Designing an antibody Fv against a CBS domain-containing protein

The target is a CBS domain-containing protein from Actinomycetes.

Target sequence, whose residues carry no prefix: MRARDLAVPFPTITVATSVLEAARLLAGHNLPGLIVVDAAGCPVTVLPGTQVLRLVIPGYCREDPTLARMIDEPSADMFLRGAEGRTVADLLPSERPEPPVVAPEATVLEVAAVMAQKRSPLVAVAPPRRPMVGGITLDALLDRMLAA

Starting Fv, with heavy (H:) and light (L:) chains each numbered sequentially: VH: QVQLQQSDAELVKPGASVKISCKASGYTSTSLQSHWAKQKPEQGLEWIGYINLLLGTSKYNEKFKGKATLTADKSSSTAYMQLNSLTSEDSAVYFCKRDGELHWGQGTTLTVSS VL: DIQMTQSPASLSVSVGETVTITCRASENINKELAWYQQKQGKSPQLLVYAASKLADGVPSRFSGSGSGTQYSLKINSLQSEDFGSYYCQHQFTSGITFGGGTRLEIK

Predicted complex (target, then binder):
């Protein structure tokens, strides 16, 4: 079994995707993360769902979550509205490590190794320098490995 | 390879409305933004706006608010643009393009003539 | 919104010459820039994406470069099929904008 046999169609975004649209994709489709592609549809990075949250909550709440108990509902709504007009580009560093991508011919163990090494719940499946053909979630990978 | 197929050329009278379509053939992500652009004869390209087919969210160039209305049918991977209250200034070729795809649609020529 | 300033607006040149077209963004677009060629009556055709990556099937005489706010398209040893209009376009924010275009004509 190869990565192409596990890959499924998976929602993608670009750096120009708004933070609110990215959040709606995660929530509305119960995704573990999003795959960021360039203008040609080639994978650039994977964005775990928790990284999107880092943009919409205050930094001091990320450092000490108990401070969130001190924020009332109207103040929380203000933070979410503050994300309006911001894009995925605001979440990404200018220099990025190699994205969690595997070739369509990659083995199941190779996919697992990439997920573990990159600490990613998701990998993109794409030929080198070519558009993405699908994604593999951690759940799909574990189901295949445990069935063996 | 994804291809964007736009609806046929339109010849319409001033004051009418027209709805043009852009359908993807082949696999494409509907979660990406689908854009429209206008080009008058012998002139440059002008962005109109986008719609996200999966979410239905949209954003417009301020110049086209009230002129253009973007809609989508995600099940058929089709984006639509309605142009209202047509005048001769709306005579142009209209192109669609999707993020993550490098190829534009073939264009839809709109002629508004008395 | 990000403004794209493209120059020159037109060029009159001979086959075999080398041409450079420039595009300036009003703010950093982090190499999220494409170059298109448009022949009369046709849709724009991709030449370069991500500032410097050549699209499949595009001759190696085309090259893109730049970073930050400054970008250029270079055409070495111009061929007769290269005449037409050229546009830059960014895809760094949700609204895309185009340069004003460069019309490349035979001298």
């Amino acid at each position: 079994m190869r990565a192409r046999d596990l890959a499924v169609p998976f929602p993608t975004i670009t750096v120009a995707t708004s933070v609110l649209e990215a959040a709606r994709l995660l929530a509305g489709h119960n995704l573990p993360g999003l795959i960021v592609v360039d203008a040609a549809g080639c994978p650039v990075t994977v964005l775990p769902g928790t990284q999107v949250l880092r943009l919409v909550i205050p930094g001091y709440c990320r450092e000490d979550p108990t401070l969130a108990r001190m924020i009332d509902e109207p103040s929380a709504d203000m933070f979410l509205r503050g994300a309006e007009g911001r894009t995925v580009a605001d979440l990404l560093p200018s220099e990025r490590p190699e994205p969690p991508v595997v070739a369509p011919e990659a083995t199941v163990l190779e996919v697992a190794a990439v997920m573990a090494q990159k600490r990613s719940p998701l990998v993109a499946v794409a030929p080198p320098r070519r558009p993405m053909v699908g994604g593999i979630t951690l759940d799909a990978l574990l189901d295949r490995m445990l069935a063996a | 390879q994804v291809q964007l197929q736009q609806s046929d050329a339109e010849l319409v009278k001033p004051g009418a409305s027209v709805k043009i379509s852009c359908k993807a053939s082949g696999y494409t992500s509907t979660s990406l933004q689908s854009h429209w652009a206008k080009q008058k004869p012998e002139q440059g390209l002008e962005w109109i706006g986008y719609i996200n087919l999966l979410l239905g969210t949209s954003k417009y160039n301020e110049k086209f608010k009230g002129k253009a209305t973007l809609t989508a049918d995600k099940s058929s991977s089709t984006a639509y643009m309605q142009l209202n209250s047509l005048t001769s200034e709306d005579s142009a070729v209209y192109f669609c393009k999707r993020d993550g795809e490098l190829h534009w649609g073939q264009g839809t020529t709109l002629t508004v003539s008395s | 919104d990000i403004q794209m300033t493209q120059s020159p607006a037109s060029l009159s040149v001979s086959v075999g010459e080398t041409v450079t077209i420039t595009c300036r963004a009003s703010e950093n677009i982090n190499k999220e820039l494409a170059w298109y060629q448009q022949k009369q009556g046709k849709s724009p055709q991709l030449l370069v994406y991500a500032a410097s990556k050549l699209a499949d099937g595009v001759p190696s005489r085309f090259s893109g470069s730049g970073s930050g706010t400054q970008y250029s398209l270079k055409i070495n040893s111009l061929q007769s099929e290269d005449f037409g209009s050229y546009y830059c376009q960014h895809q760094f924010t949700s609204g895309i904008t185009f340069g004003g275009g460069t019309r490349l004509e035979i001298k």

Every structure and binding outcome here is a computational prediction, not a measurement.

In trial 1, L:F92L is expected to lower affinity for the target sharply. L:Phe92, in CDR-L3, rests against target Ala89, whereas leucine finds no lasting contact. L:Thr93 picks up target Thr87, but the salt bridge from L:Asp56 to target Arg130 disappears. Leucine is also hydrophobic, so what it lacks may be the reach of the ring. The starting design remains the running best.

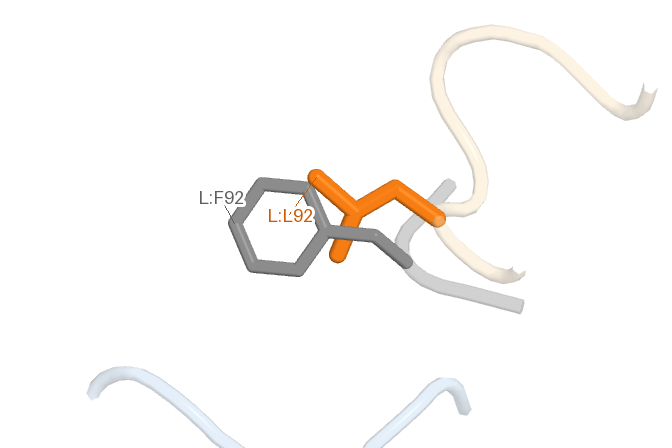
L:F92L, with the old side chain gray and the new one orange; target residues, blue in close-ups, are too distant to appear here. Dashes in these pictures mark polar contacts in a single prediction; a bond that most other predictions lack is treated as absent in the text.

In trial 2, if the binder undergoes H:L55D, its complex is predicted to form far less readily. H:Leu55, in CDR-H2, lies against Glu21, Arg24 and Leu25 on a target helix. The variant cannot be placed reliably on the target, so its contacts are unknown. Aspartate plausibly both removes a nonpolar surface and brings a negative charge near Glu21. Leucine stays.

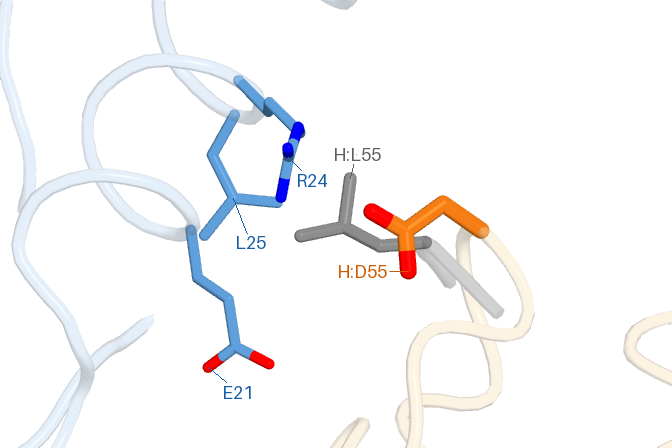
H:L55D, overlaid on the earlier pose beside target Glu21, Arg24 and Leu25.

Trial 3 combines H:Y27F, H:G100Q, L:Y49T and L:S94F. Here's the takeaway: predicted binding deteriorates greatly. Beforehand, H:Tyr27 in CDR-H1 touches target Pro9, H:Gly100 in CDR-H3 shares a backbone hydrogen bond with target Gly41, framework L:Tyr49 covers target Ala40, and L:Ser94 in CDR-L3 grazes target Ala16. No dependable arrangement emerges afterward. Glutamine might crowd the close approach that glycine allows, but the blame cannot be assigned, and all four substitutions are dropped.

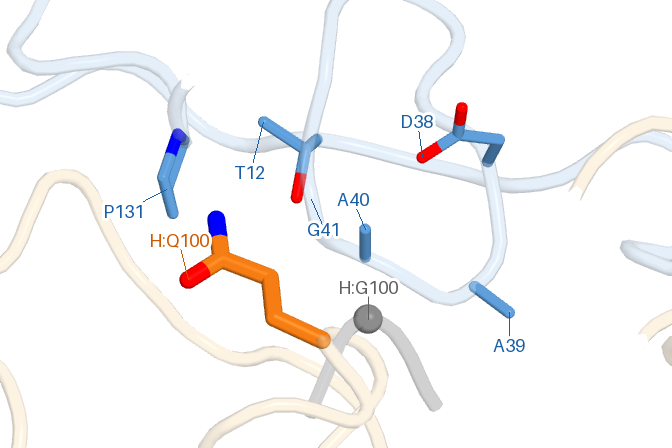
H:G100Q, with target Thr12, Asp38 to Gly41, and Pro131.

In trial 4, the H:Q33H variant is predicted to bind more tightly than the running best. H:Gln33, in CDR-H1, hydrogen-bonds to target Glu21. Histidine keeps that bond and also packs against the glutamate. Nearby, H:Asn52 gains a hydrogen bond to Glu21 while H:Tyr50 loses one. A rigid ring that offers both a donor and a packing surface seems to suit this site. H:Q33H is carried forward.

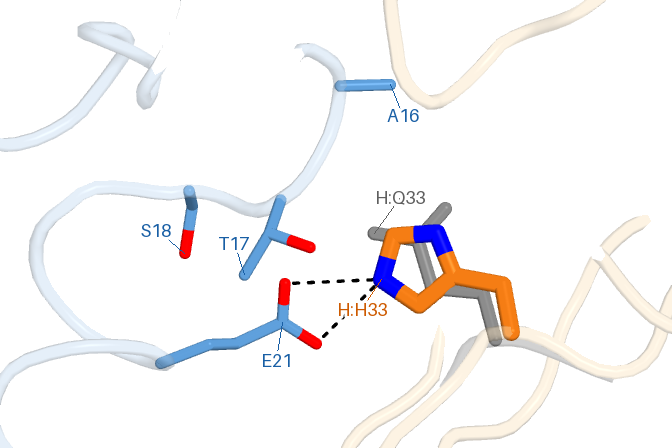
H:Q33H, with target Ala16, Thr17, Ser18 and Glu21.

Applied to this binder in trial 5, H:L55I is predicted to be highly detrimental to binding. Isoleucine still meets target Glu21 and Leu25, but it gives up Arg24, and the bond from H:Asn52 to Glu21 is lost. Its branch sits closer to the backbone than leucine's, which probably alters the fit against the helix. Together with the aspartate result, this suggests that shape matters here as well as hydrophobicity. Leucine is retained.

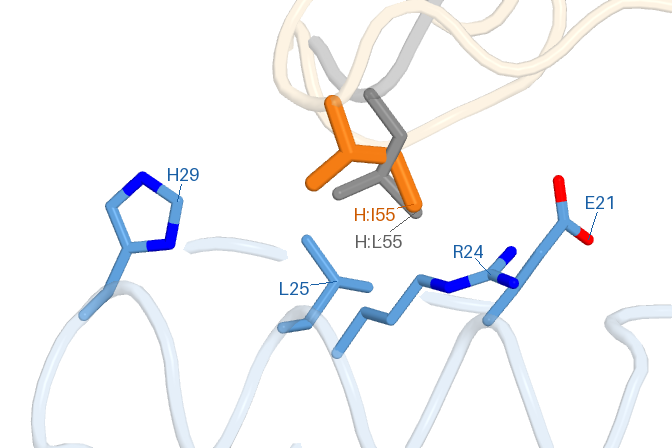
H:L55I, with target Glu21, Arg24, Leu25 and His29.

In trial 6, L:S94Y is expected to reduce affinity by a wide margin. The serine only brushes target Ala16, and with tyrosine the model settles on no trustworthy complex. A large ring may be hard to accommodate in CDR-L3 as it stands, though there are no new contacts to confirm this. The running best is unchanged.

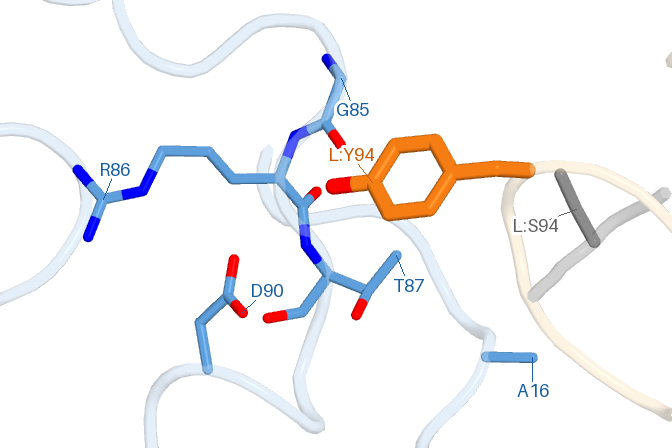
L:S94Y, overlaid on the earlier pose near target Ala16, Gly85 to Thr87, and Asp90.

In trial 7, with L:T93L, the complex is predicted to form much less readily. L:Thr93, also in CDR-L3, has only a glancing contact with target Ala16, and the variant's position on the target is uncertain. So faint a contact does not explain so large a loss; an effect on loop shape is one possibility. The substitution is discarded.

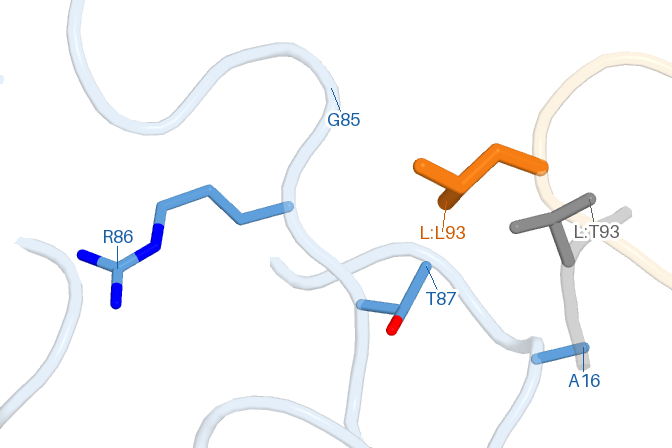
L:T93L, with target Ala16, Gly85, Arg86 and Thr87.

The takeaway for trial 8, H:Y50H, is that modelled binding deteriorates. In the running best, this CDR-H2 tyrosine just reaches target Glu21. The smaller histidine holds no consistent contact, and L:Phe92 comes away from target Ala89. Tyrosine may therefore help seat the two chains on the target beyond its own modest contact, and it is kept.

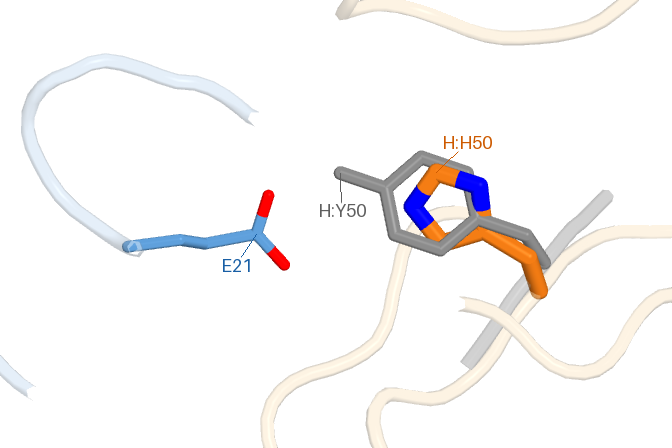
H:Y50H, with target Glu21.

In trial 9, the H:S31N variant is computed to bind far less tightly than the running best. H:Ser31, in CDR-H1, hydrogen-bonds to the backbone of target Thr12 and touches Leu25. Asparagine does both and adds packing against Pro11 and Thr12, but H:Ser29 loses a hydrogen bond to Thr12. The larger side chain may disturb its neighbours, a reminder that added contacts need not improve a design. Serine stays.

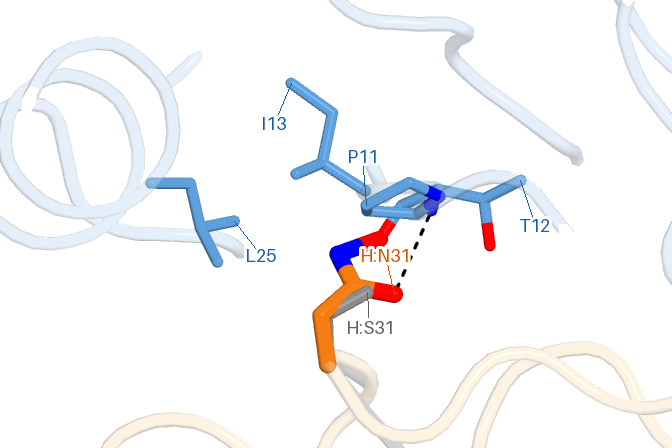
H:S31N, with target Pro11, Thr12, Ile13 and Leu25.

Applied together in trial 10, H:L32I, H:D99G, L:Y49W and L:Q91R are predicted to be severely detrimental to binding. In the running best, H:Leu32 in CDR-H1 nestles against target Thr12, Ile13 and Val37, and L:Tyr49 spans target Asp38 to Ala40. H:Asp99 in CDR-H3 skims target Thr14, while L:Gln91 in CDR-L3 lightly meets target Val15, Ala16 and Ala39. The variant has no reliable binding geometry. Extra bulk in the light chain or a looser CDR-H3 could contribute, but no substitution is isolated, and none is kept.

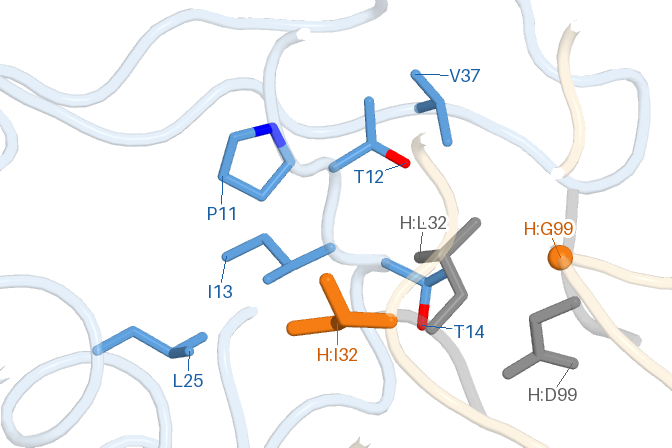
H:L32I and H:D99G, with target Pro11 to Thr14, Leu25 and Val37.

In trial 11, H:L32V, L:N30R, L:T93R and L:S94Y together are expected to raise affinity. H:Val32 trades leucine's contacts for packing against target Pro11 and a main-chain hydrogen bond with Thr12. H:Thr30 also bonds to the backbone of Thr12 and meets Pro9 and Phe10, while H:Tyr27 leaves Pro9 and H:Ser29 loses its bonds to Thr12. The smaller valine may let CDR-H1 lie backbone to backbone with this target loop.

In the light chain, L:Arg30 in CDR-L1 forms a salt bridge with target Asp90, where asparagine had no stable partner. L:Arg93 only grazes target Ala16 and Thr87. L:Tyr94 hydrogen-bonds to target Thr14 and lies across Ala16 and Thr17. The same tyrosine fares very poorly alone in trial 6, so its effect appears to depend on the accompanying changes. Credit belongs to the set, and all four enter the running best.

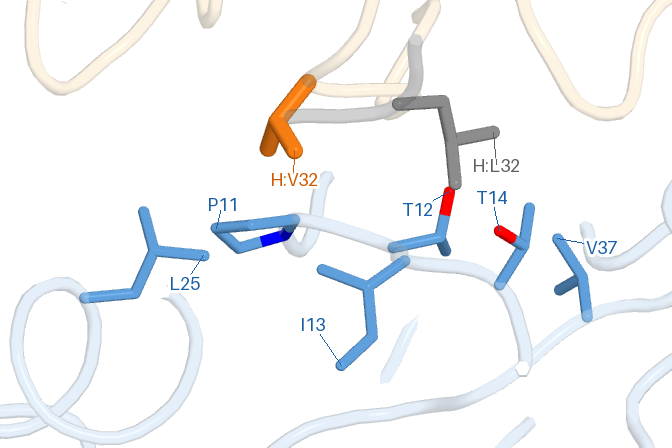
H:L32V, with target Pro11 to Thr14, Leu25 and Val37.

In trial 12, if the binder takes on H:V32A, H:L54I, H:L55I and L:Y49T, its complex is expected to form far less readily. H:Ala32 loses valine's hold on target Pro11 and Thr12, and the backbone bond from H:Thr30 goes too. In CDR-H2, H:Leu54 sits against target Pro11, Leu25 and His29, whereas isoleucine scarcely reaches the latter two. H:Ile55 exchanges target Leu25 for Glu21. L:Thr49 gains a hydrogen bond to target Asp38 but releases Ala40. A new salt bridge from L:Glu32 to target Arg96 apparently cannot offset these losses. H:L55I is a suspect given trial 5, though the others may contribute. The set is dropped.

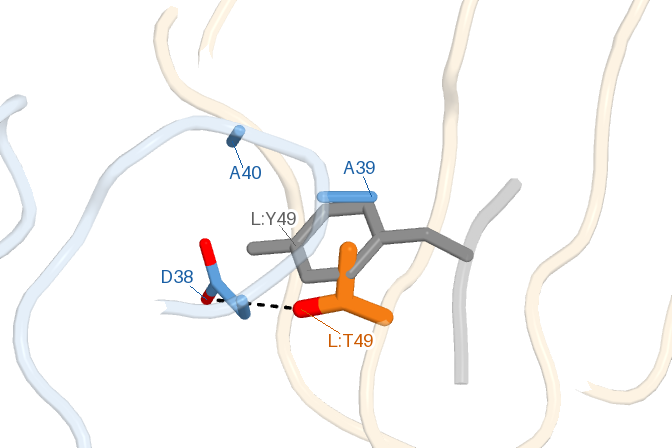
L:Y49T, with target Asp38, Ala39 and Ala40.

Trial 13 brings H:L102P, L:R30N, L:F92L and L:Y94L. Here's the takeaway: predicted binding weakens. In CDR-H3, proline preserves leucine's contact with target Ala40. L:Asn30 forfeits the salt bridge to target Asp90, and L:Leu92 loses phenylalanine's light contacts around target Ala16 and Ala89. L:Leu94 still covers target Ala16 and Thr17 but has no hydroxyl for Thr14. These losses may jointly outweigh a new hydrogen bond from L:Tyr49 to target Asp38. The running best stands.

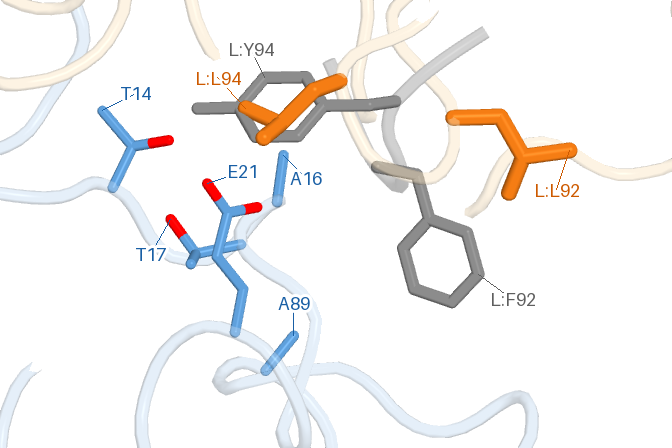
L:Y94L and L:F92L, with target Thr14, Ala16, Thr17, Glu21 and Ala89.

In trial 14, the variant carrying H:H33Q, H:E101D, L:Q91E and L:Y94A is predicted to bind much less tightly than the running best. H:Gln33 keeps the hydrogen bond to target Glu21 but lacks histidine's packing against Ile13, Thr17 and Glu21. L:Ala94 replaces tyrosine's contacts with a backbone bond to target Ala16. H:Asp101 in CDR-H3 and L:Glu91 remain as marginal as their predecessors. Elsewhere, H:Thr57 replaces H:Asn52 as a partner of Glu21, and the L:Arg30 salt bridge breaks. Removing two rings is a plausible cause, consistent with trial 4 for the histidine, but the effects are not separated. Nothing is carried forward.

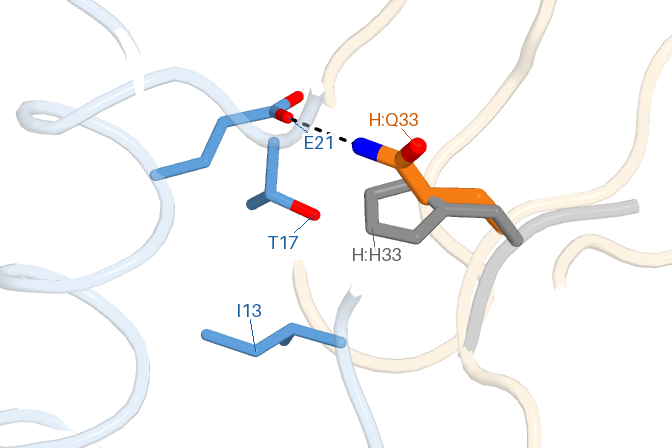
H:H33Q, with target Ile13, Thr17 and Glu21.

Applied to the binder in trial 15, H:L102V is predicted to be roughly neutral for binding. Valine touches target Ala40 as leucine does, suggesting that a smaller nonpolar group suffices. H:Thr30 loses target Pro9 and Phe10, and L:Arg30 swaps its salt bridge for a hydrogen bond to the backbone of target Leu92, so those original contacts may be dispensable. With no clear gain, leucine stays.

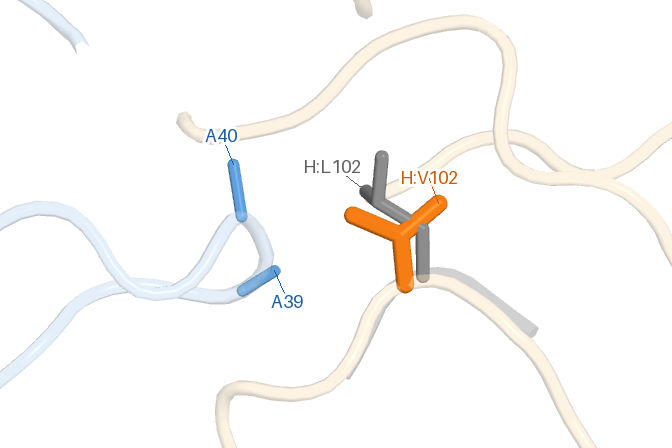
H:L102V, with target Ala39 and Ala40.

The best design overall comes from trial 11. It carries H:L32V, H:Q33H, L:N30R, L:T93R and L:S94Y, has a confidently modelled interface, and is predicted to bind better than the start.

Final sequence: VH: QVQLQQSDAELVKPGASVKISCKASGYTSTSVHSHWAKQKPEQGLEWIGYINLLLGTSKYNEKFKGKATLTADKSSSTAYMQLNSLTSEDSAVYFCKRDGELHWGQGTTLTVSS VL: DIQMTQSPASLSVSVGETVTITCRASENIRKELAWYQQKQGKSPQLLVYAASKLADGVPSRFSGSGSGTQYSLKINSLQSEDFGSYYCQHQFRYGITFGGGTRLEIK

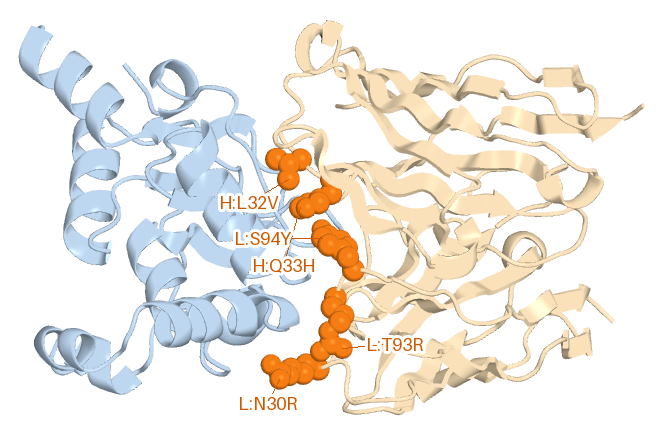
The whole final complex, with the target pale blue, the binder pale orange and the side chains that differ from the start as orange spheres.

At the target helix, the predictions favor hydrogen-bonding groups around Glu21, supplied by H:His33, H:Tyr50 and H:Asn52, with H:Leu54 and H:Leu55 covering the surface around Leu25. Along target Pro9 to Thr12, they favor backbone pairing through H:Thr30 and a compact H:Val32. At target Asp38 to Gly41, the favored design uses the ring of L:Tyr49, the backbone of H:Gly100 and a nonpolar residue at H:102, where leucine or valine serves. The light chain does best keeping L:Phe92, with L:Tyr94 at target Thr14 to Thr17 and L:Arg30 near target Asp90, although the latter two are supported only as a set with H:Val32 and L:Arg93.

The predictions argue against aspartate or isoleucine at H:55, asparagine at H:31, histidine at H:50, leucine at L:92 or L:93, and tyrosine introduced alone at L:94. Overall, they favor a close match of shape over simply adding contacts, with each substitution judged in the company of its neighbours.